The target is a DUF123 domain-containing protein from Thermoprotei.

Target sequence: MLSLCEIVARLEDALMGVKGSYLLFICCSGDVSVRTKRRSFFVDKGLYVYVGSGWGTGGVLARLRRHACISGRPFWHIDFLLRSGCTPVGFSVLPSAREREVAAALSGMHSYVTGFGCSDDPGSPSHLFAVKNIFGVYSSLAERGLTPGLTIMLGECL

Starting nanobody, numbered sequentially rather than by an antibody scheme: QVQLVESGGGSVQAGGSLRLSCVASGDTFSKYNFGWFRQAPGKEREGVAALLPGYGITYYADSVKGRFTVSLDNAKNTVYLQMNSLKPEDTALYYCAAEDEERGLRIFIPIGYYWGQGTQVTVSA

A model of the two together, with the target as the first chain:
């Protein structure tokens, strides 16, 4: 069974140079308390989608590798979540999309963990959304004209 | 556009085996990644197996891992699903799916694929 980390490594050529936003799908098999340097978050059991930015130097690849492999020193809210018992189970790439647009598409349609991961996007209530399944996510994106590109979803959540 | 035709479905007792075939035509076979999906009555279509030949990836849903094997034959433009140790919960309509590698790569996401019509698999207790 390939891990998400191993899959990202095999997809390096397809992900290289891609800029935009990404979605990270996260399964929390139980309730978790996530402590970061500045805040605490309570995250109920369930499936979540996190909206991230891949506009930096390493692009989407660097961020997906970091999350899928749980690598590097924890810095962003998501880094702490993935070390608290929740597991990355998939991702979607949205080339050229801005995370603010992606988060806006989801915030009217899905519950969210208030204040999570959105300090650089003060107009958004969150970048971490509770979802029933990925089809609802894609439906919300489609209503805003956002089409996911490369998409990997592994395993079951709940 | 690629066209997919599944075959090999049928009825079998629990513990039995079936091999599904999916013949692709109408486009270049090597352009595509493939998947097998299934849909039981009243449920959403779910991924069963994925084959991304250009990346050396085969992937299986946890519910079928160790029992099902996906493979291909380039000469026959055919994708196979070998299903062993079948259980009643494997009863479903099974679909072959293809996606042009250039459009993206999807494992277990039933969006953006070309689809066959499906072949029924029924497993009796």

All structures and binding effects here are inferred by computation, not observed in experiments.

The first trial is L105I, in the binder's CDR3 loop. L105 rests against target L11 and L150 and forms a backbone hydrogen bond with T151. The swap appears to improve predicted binding greatly, and it becomes the running best. I105 keeps L150 and the backbone bond but leaves L11, while binder Y59 gains contacts with target L2 and L154. Isoleucine branches at its beta carbon and favors an extended backbone, which may help CDR3 pair with the target's strand.

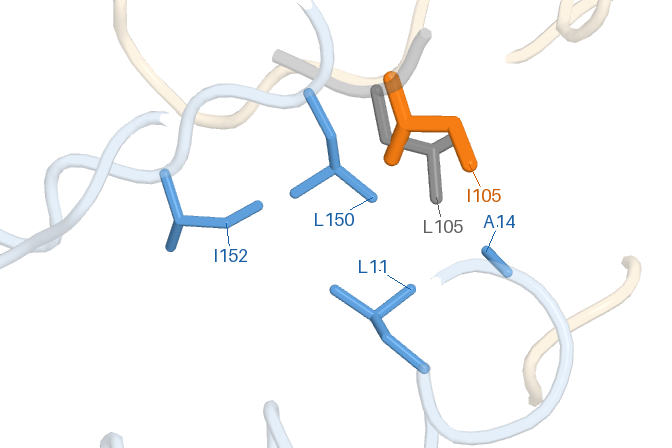
L105I near target L11, A14, L150 and I152, with the old side chain gray, the new one orange and target residues blue. The close-ups each come from a single predicted structure, whose polar contacts are dashed; a bond that most other predictions lack is treated as absent in the text.

Next is I107L, also in CDR3. I107 bonds backbone to backbone with target T151 and M153, and its side chain meets I152. With I107L in place, the target is predicted to be engaged far worse than by the running best. L107 retains T151 and I152 but loses the M153 bond, suggesting that moving the side chain's branch disturbs the strand pairing.

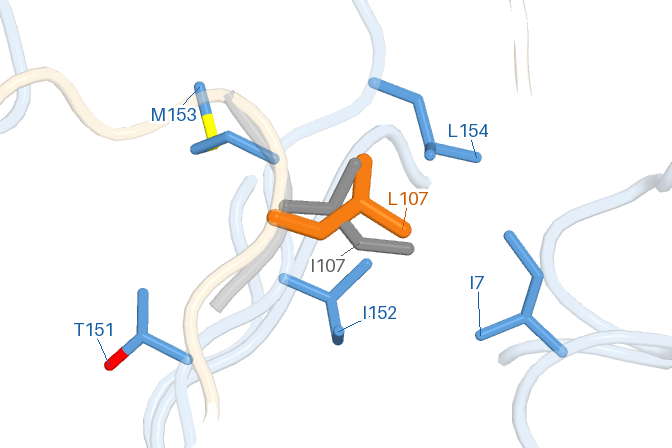
I107L with target I7 and T151 through L154.

R106L changes the CDR3 residue between those positions, an arginine that only grazes target T151 and I152. For this variant, we'd expect binding to be much weaker than the running best's. No reliable bound arrangement emerges. Such light contacts explain little, though arginine's long, polar side chain may suit this spot better than a greasy one.

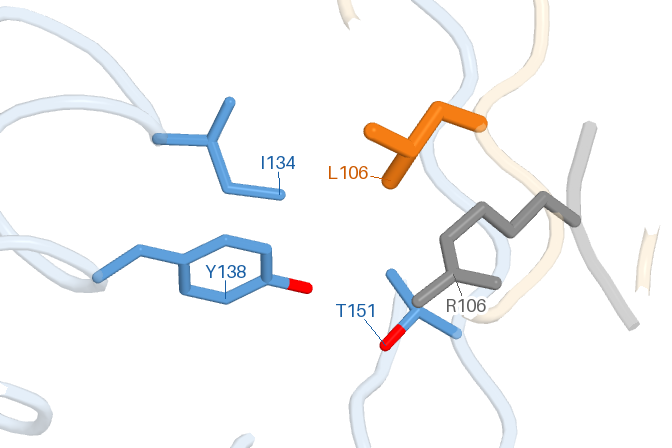
R106L with target I134, Y138 and T151.

P110S replaces a CDR3 proline that lies against target F135. The predicted effect on binding is strongly negative. Serine hardly reaches F135, and it probably gives up both a nonpolar surface and the backbone restraint of proline's ring.

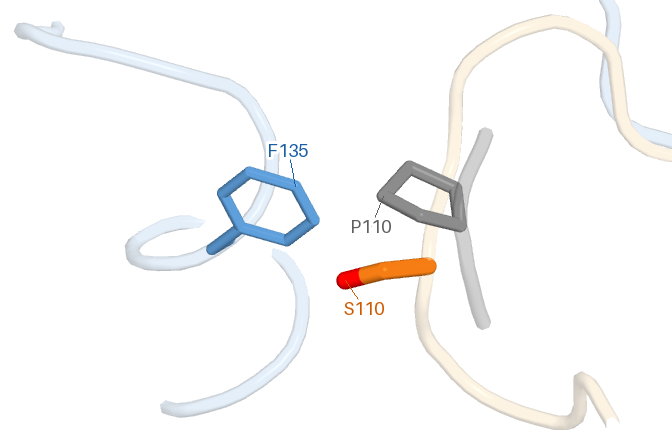
P110S beside target F135.

I109V shortens a CDR3 side chain that contacts target I134, T151 and M153. The swap appears to improve modelled binding and joins L105I in the running best. V109 keeps the same partners, and binder R106 gains a hydrogen bond to target Y138. Valine remains beta-branched and nonpolar, and its smaller size may let the loop settle more comfortably.

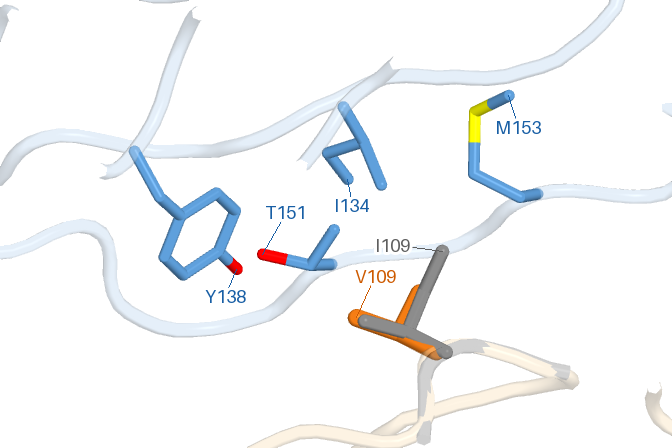
I109V among target I134, Y138, T151 and M153.

I107S puts a small polar residue where isoleucine touches target I152 and pairs with the T151 and M153 backbone. With serine in place, the target is predicted to be engaged far worse than by the running best. The complex cannot be modelled with confidence. Serine has the same backbone bonding groups, so isoleucine's bulk and shape probably help hold them in position.

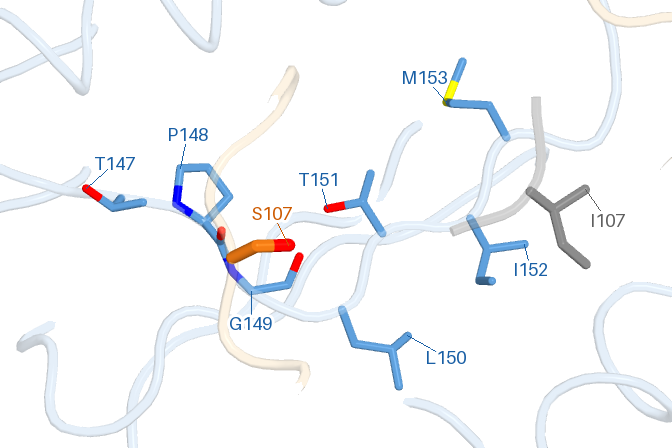
I107S, laid onto the earlier design's pose, along target T147 through M153.

P110F offers an aromatic ring in place of the proline touching target F135. We'd expect this variant to bind much more weakly than the running best. F110 still meets F135, but binder R106 loses its bond to target Y138. Taken with the serine result, this suggests that proline's control of loop shape matters beyond simple contact.

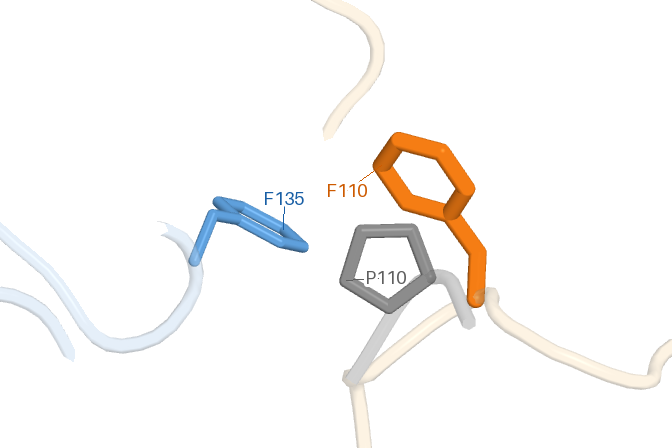
P110F beside target F135.

Y59I moves to the binder's CDR2, where Y59 touches target M1, L2, I7 and L154 and hydrogen-bonds to the L154 backbone. The computed effect on binding is negative. I59 keeps only I7 and L154, and binder R106's bond to Y138 also disappears. Isoleucine likely lacks the reach to span this patch, and it has no hydroxyl to offer the target's backbone.

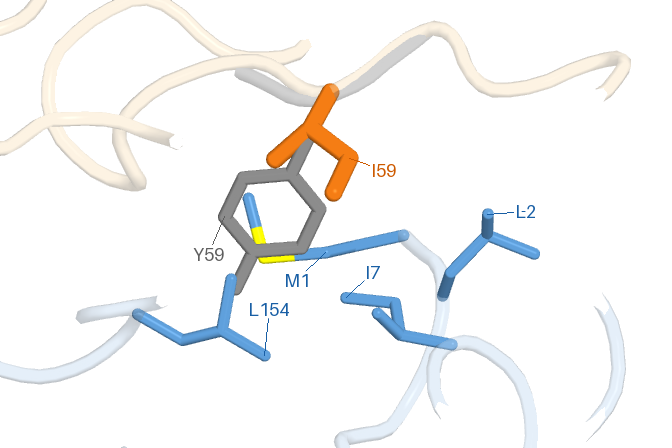
Y59I with target M1, L2, I7 and L154.

F108L alters a CDR3 residue that merely brushes target M153 and L154. The swap appears to impair predicted binding. L108 grazes only M153, binder framework residue E44 now meets target F135, and binder R106 trades its Y138 bond for one to the G149 backbone. These mixed changes do not clearly explain the decline.

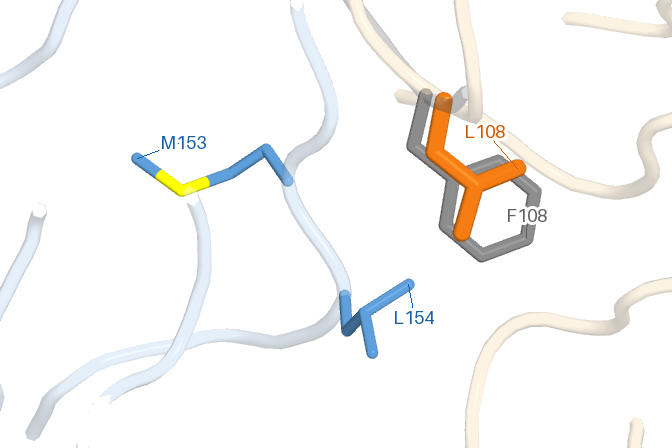
F108L near target M153 and L154.

L52F enlarges a CDR2 residue in faint contact with target L11. With L52F in place, the target is expected to be engaged far worse than by the running best. No dependable placement of the binder is found. One possibility is that the larger ring crowds its neighbors and distorts CDR2.

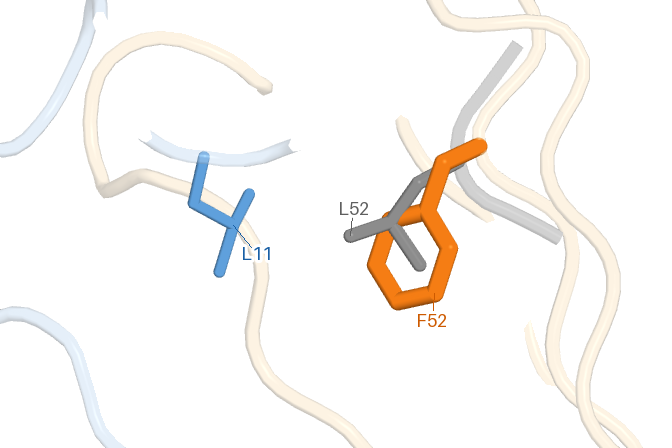
L52F, laid onto the earlier design's pose, near target L11.

Y55N changes the CDR2 tyrosine that sits on L11 and A14 of a target helix. For this variant, we'd expect binding to be much weaker than the running best's. The model yields no trustworthy complex. A short, polar asparagine is probably a poor substitute for a broad ring over this nonpolar surface.

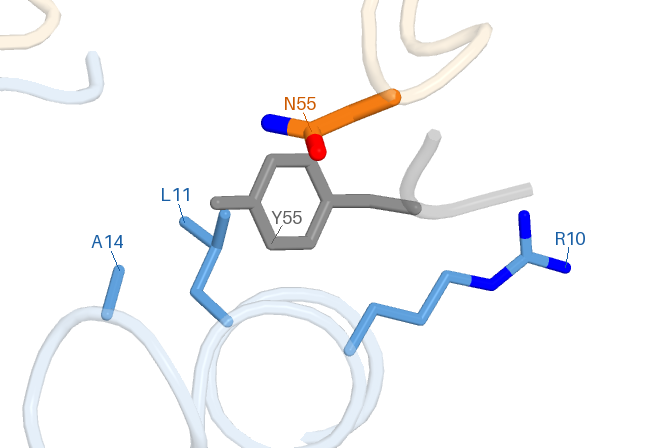
Y55N with target R10, L11 and A14.

R106I replaces the binder arginine that, in the running best, hydrogen-bonds to target Y138. The predicted effect on binding is strongly negative. As with leucine here, the binder finds no convincing position. Neither side chain can donate a hydrogen bond, which supports the idea that this site needs polar reach.

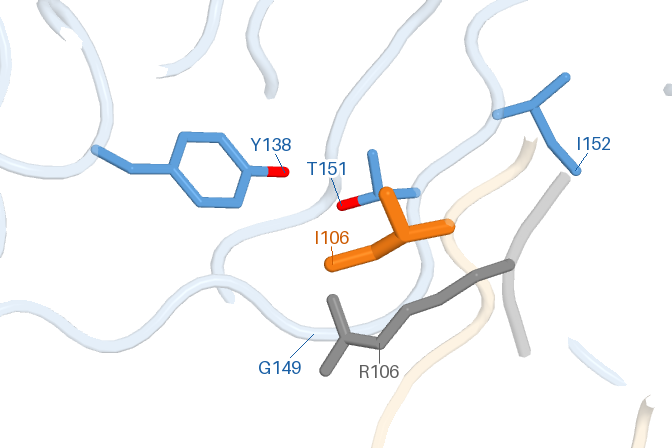
R106I with target Y138, G149, T151 and I152.

F108I places a beta-branched residue where phenylalanine lightly touches target M153 and L154. The swap appears to impair modelled binding severely. The bound structure is too uncertain to read. Since F108 contributes so little direct contact, the cause may lie in how branching near the backbone affects the loop's own shape.

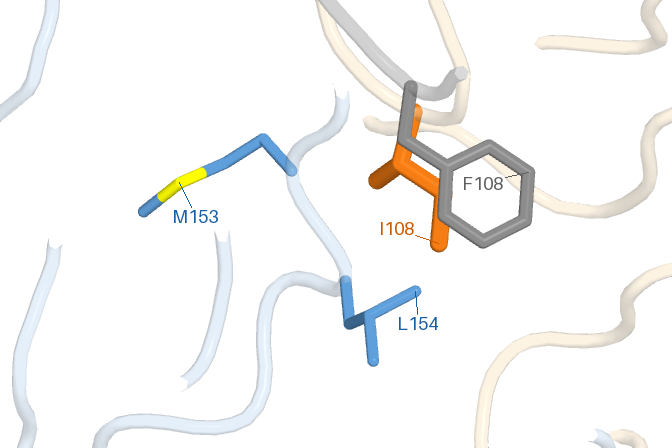
F108I near target M153 and L154.

F108M exchanges that same ring, at the edge of target M153 and L154, for a flexible, unbranched chain. With F108M in place, the target is predicted to be engaged better than by the running best, so it is carried forward with L105I/I109V. M108 itself only skims M153. Binder I105 now reaches target L11, E44 meets F135, and R106 switches from Y138 to the G149 backbone, while Y59 leaves L2. The E44 and R106 shifts also accompanied F108L, so they cannot alone explain the gain. Methionine may simply fit the loop more easily.

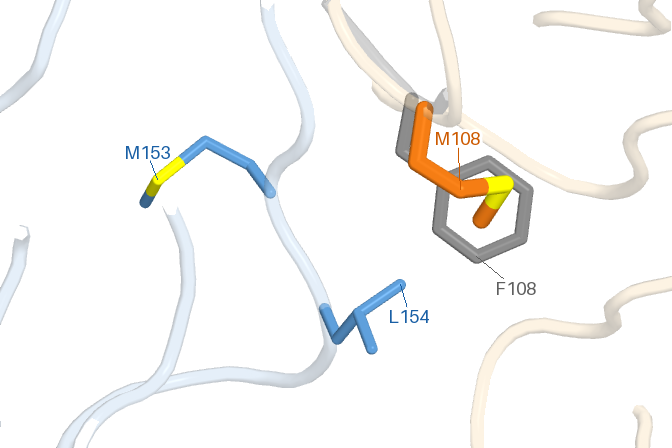
F108M near target M153 and L154.

Y55I substitutes a compact nonpolar residue for the tyrosine now resting on target L11. We'd expect this variant to bind much more weakly than the running best. I55 still touches L11, but binder I57 loses that contact and binder R106 loses a hydrogen bond to target T151. Alongside the asparagine result, this hints that tyrosine's size and shape matter, and that being nonpolar is not enough.

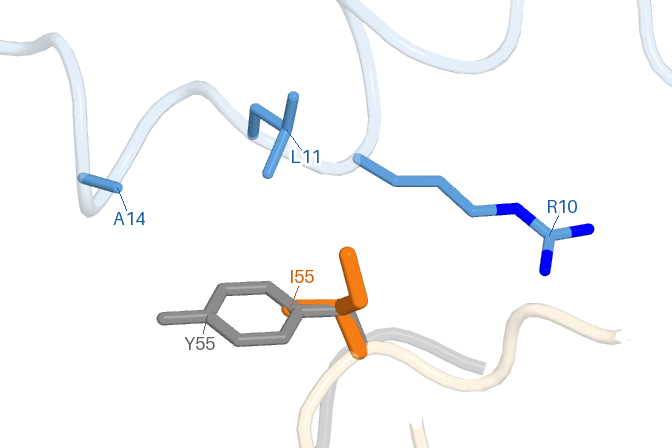
Y55I with target R10, L11 and A14.

I107L returns, this time on the L105I/F108M/I109V background, where I107 contacts target I7 and I152 and bonds to the T151 and M153 backbone. The computed effect on binding is negative, though less so than before. L107 preserves the backbone pairing and I152 but loses I7. Isoleucine's shape thus seems to fit better even when the pairing survives.

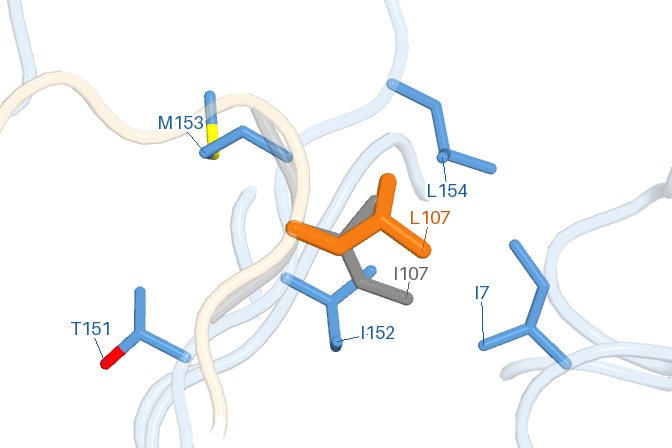
I107L with target I7 and T151 through L154.

I105S strips down the binder residue that lies against target L11 and L150 and bonds to the T151 backbone. The swap appears to impair predicted binding greatly. No credible complex forms in the model. Serine probably leaves the target's leucines uncovered and gives the extended strand less support.

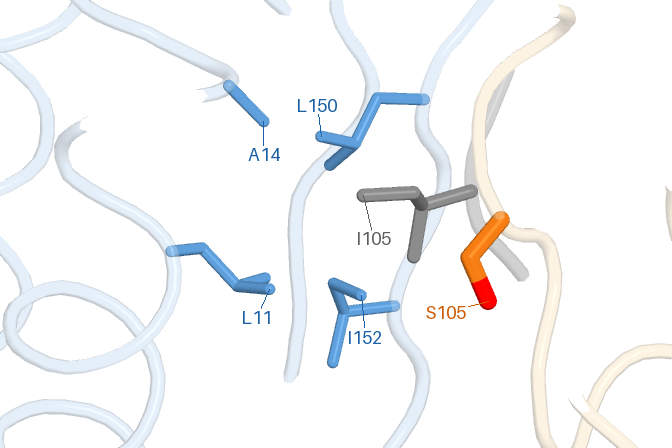
I105S, laid onto the earlier design's pose, near target L11, A14, L150 and I152.

The best design overall is L105I/F108M/I109V, which has a confidently modelled interface and is predicted to bind far better than the starting nanobody.

Final sequence: QVQLVESGGGSVQAGGSLRLSCVASGDTFSKYNFGWFRQAPGKEREGVAALLPGYGITYYADSVKGRFTVSLDNAKNTVYLQMNSLKPEDTALYYCAAEDEERGIRIMVPIGYYWGQGTQVTVSA

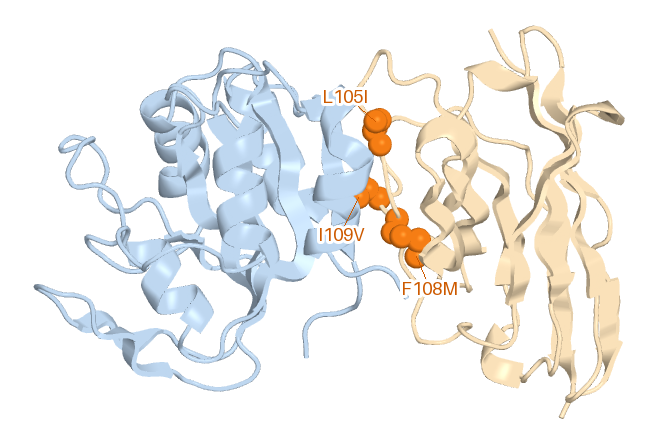
The final complex, with the target pale blue, the binder pale orange and side chains that differ from the start shown as orange spheres.

For this target, the predictions favor a CDR3 that pairs its backbone with target T151 and M153 and covers the nonpolar surface nearby. They prefer beta-branched side chains along that stretch: isoleucine at binder 105 against target L11 and L150, isoleucine at 107 against I7 and I152, and valine at 109 against I134 and the strand. Binder 106 does best as arginine, able to hydrogen-bond with target G149 and T151, and 108 as flexible methionine despite its slight contact. Proline is favored at 110, against target F135. In CDR2, the predictions favor tyrosine at 55 over target L11 and at 59 near M1 and L154. Binder G56, I57 and I111 also contribute contacts but are never varied.

The swaps to avoid, by these predictions, are serine at binder 105 or 107, leucine at 107, leucine or isoleucine at 106 or 108, phenylalanine at 52, smaller replacements for either tyrosine, and loss of the proline at 110.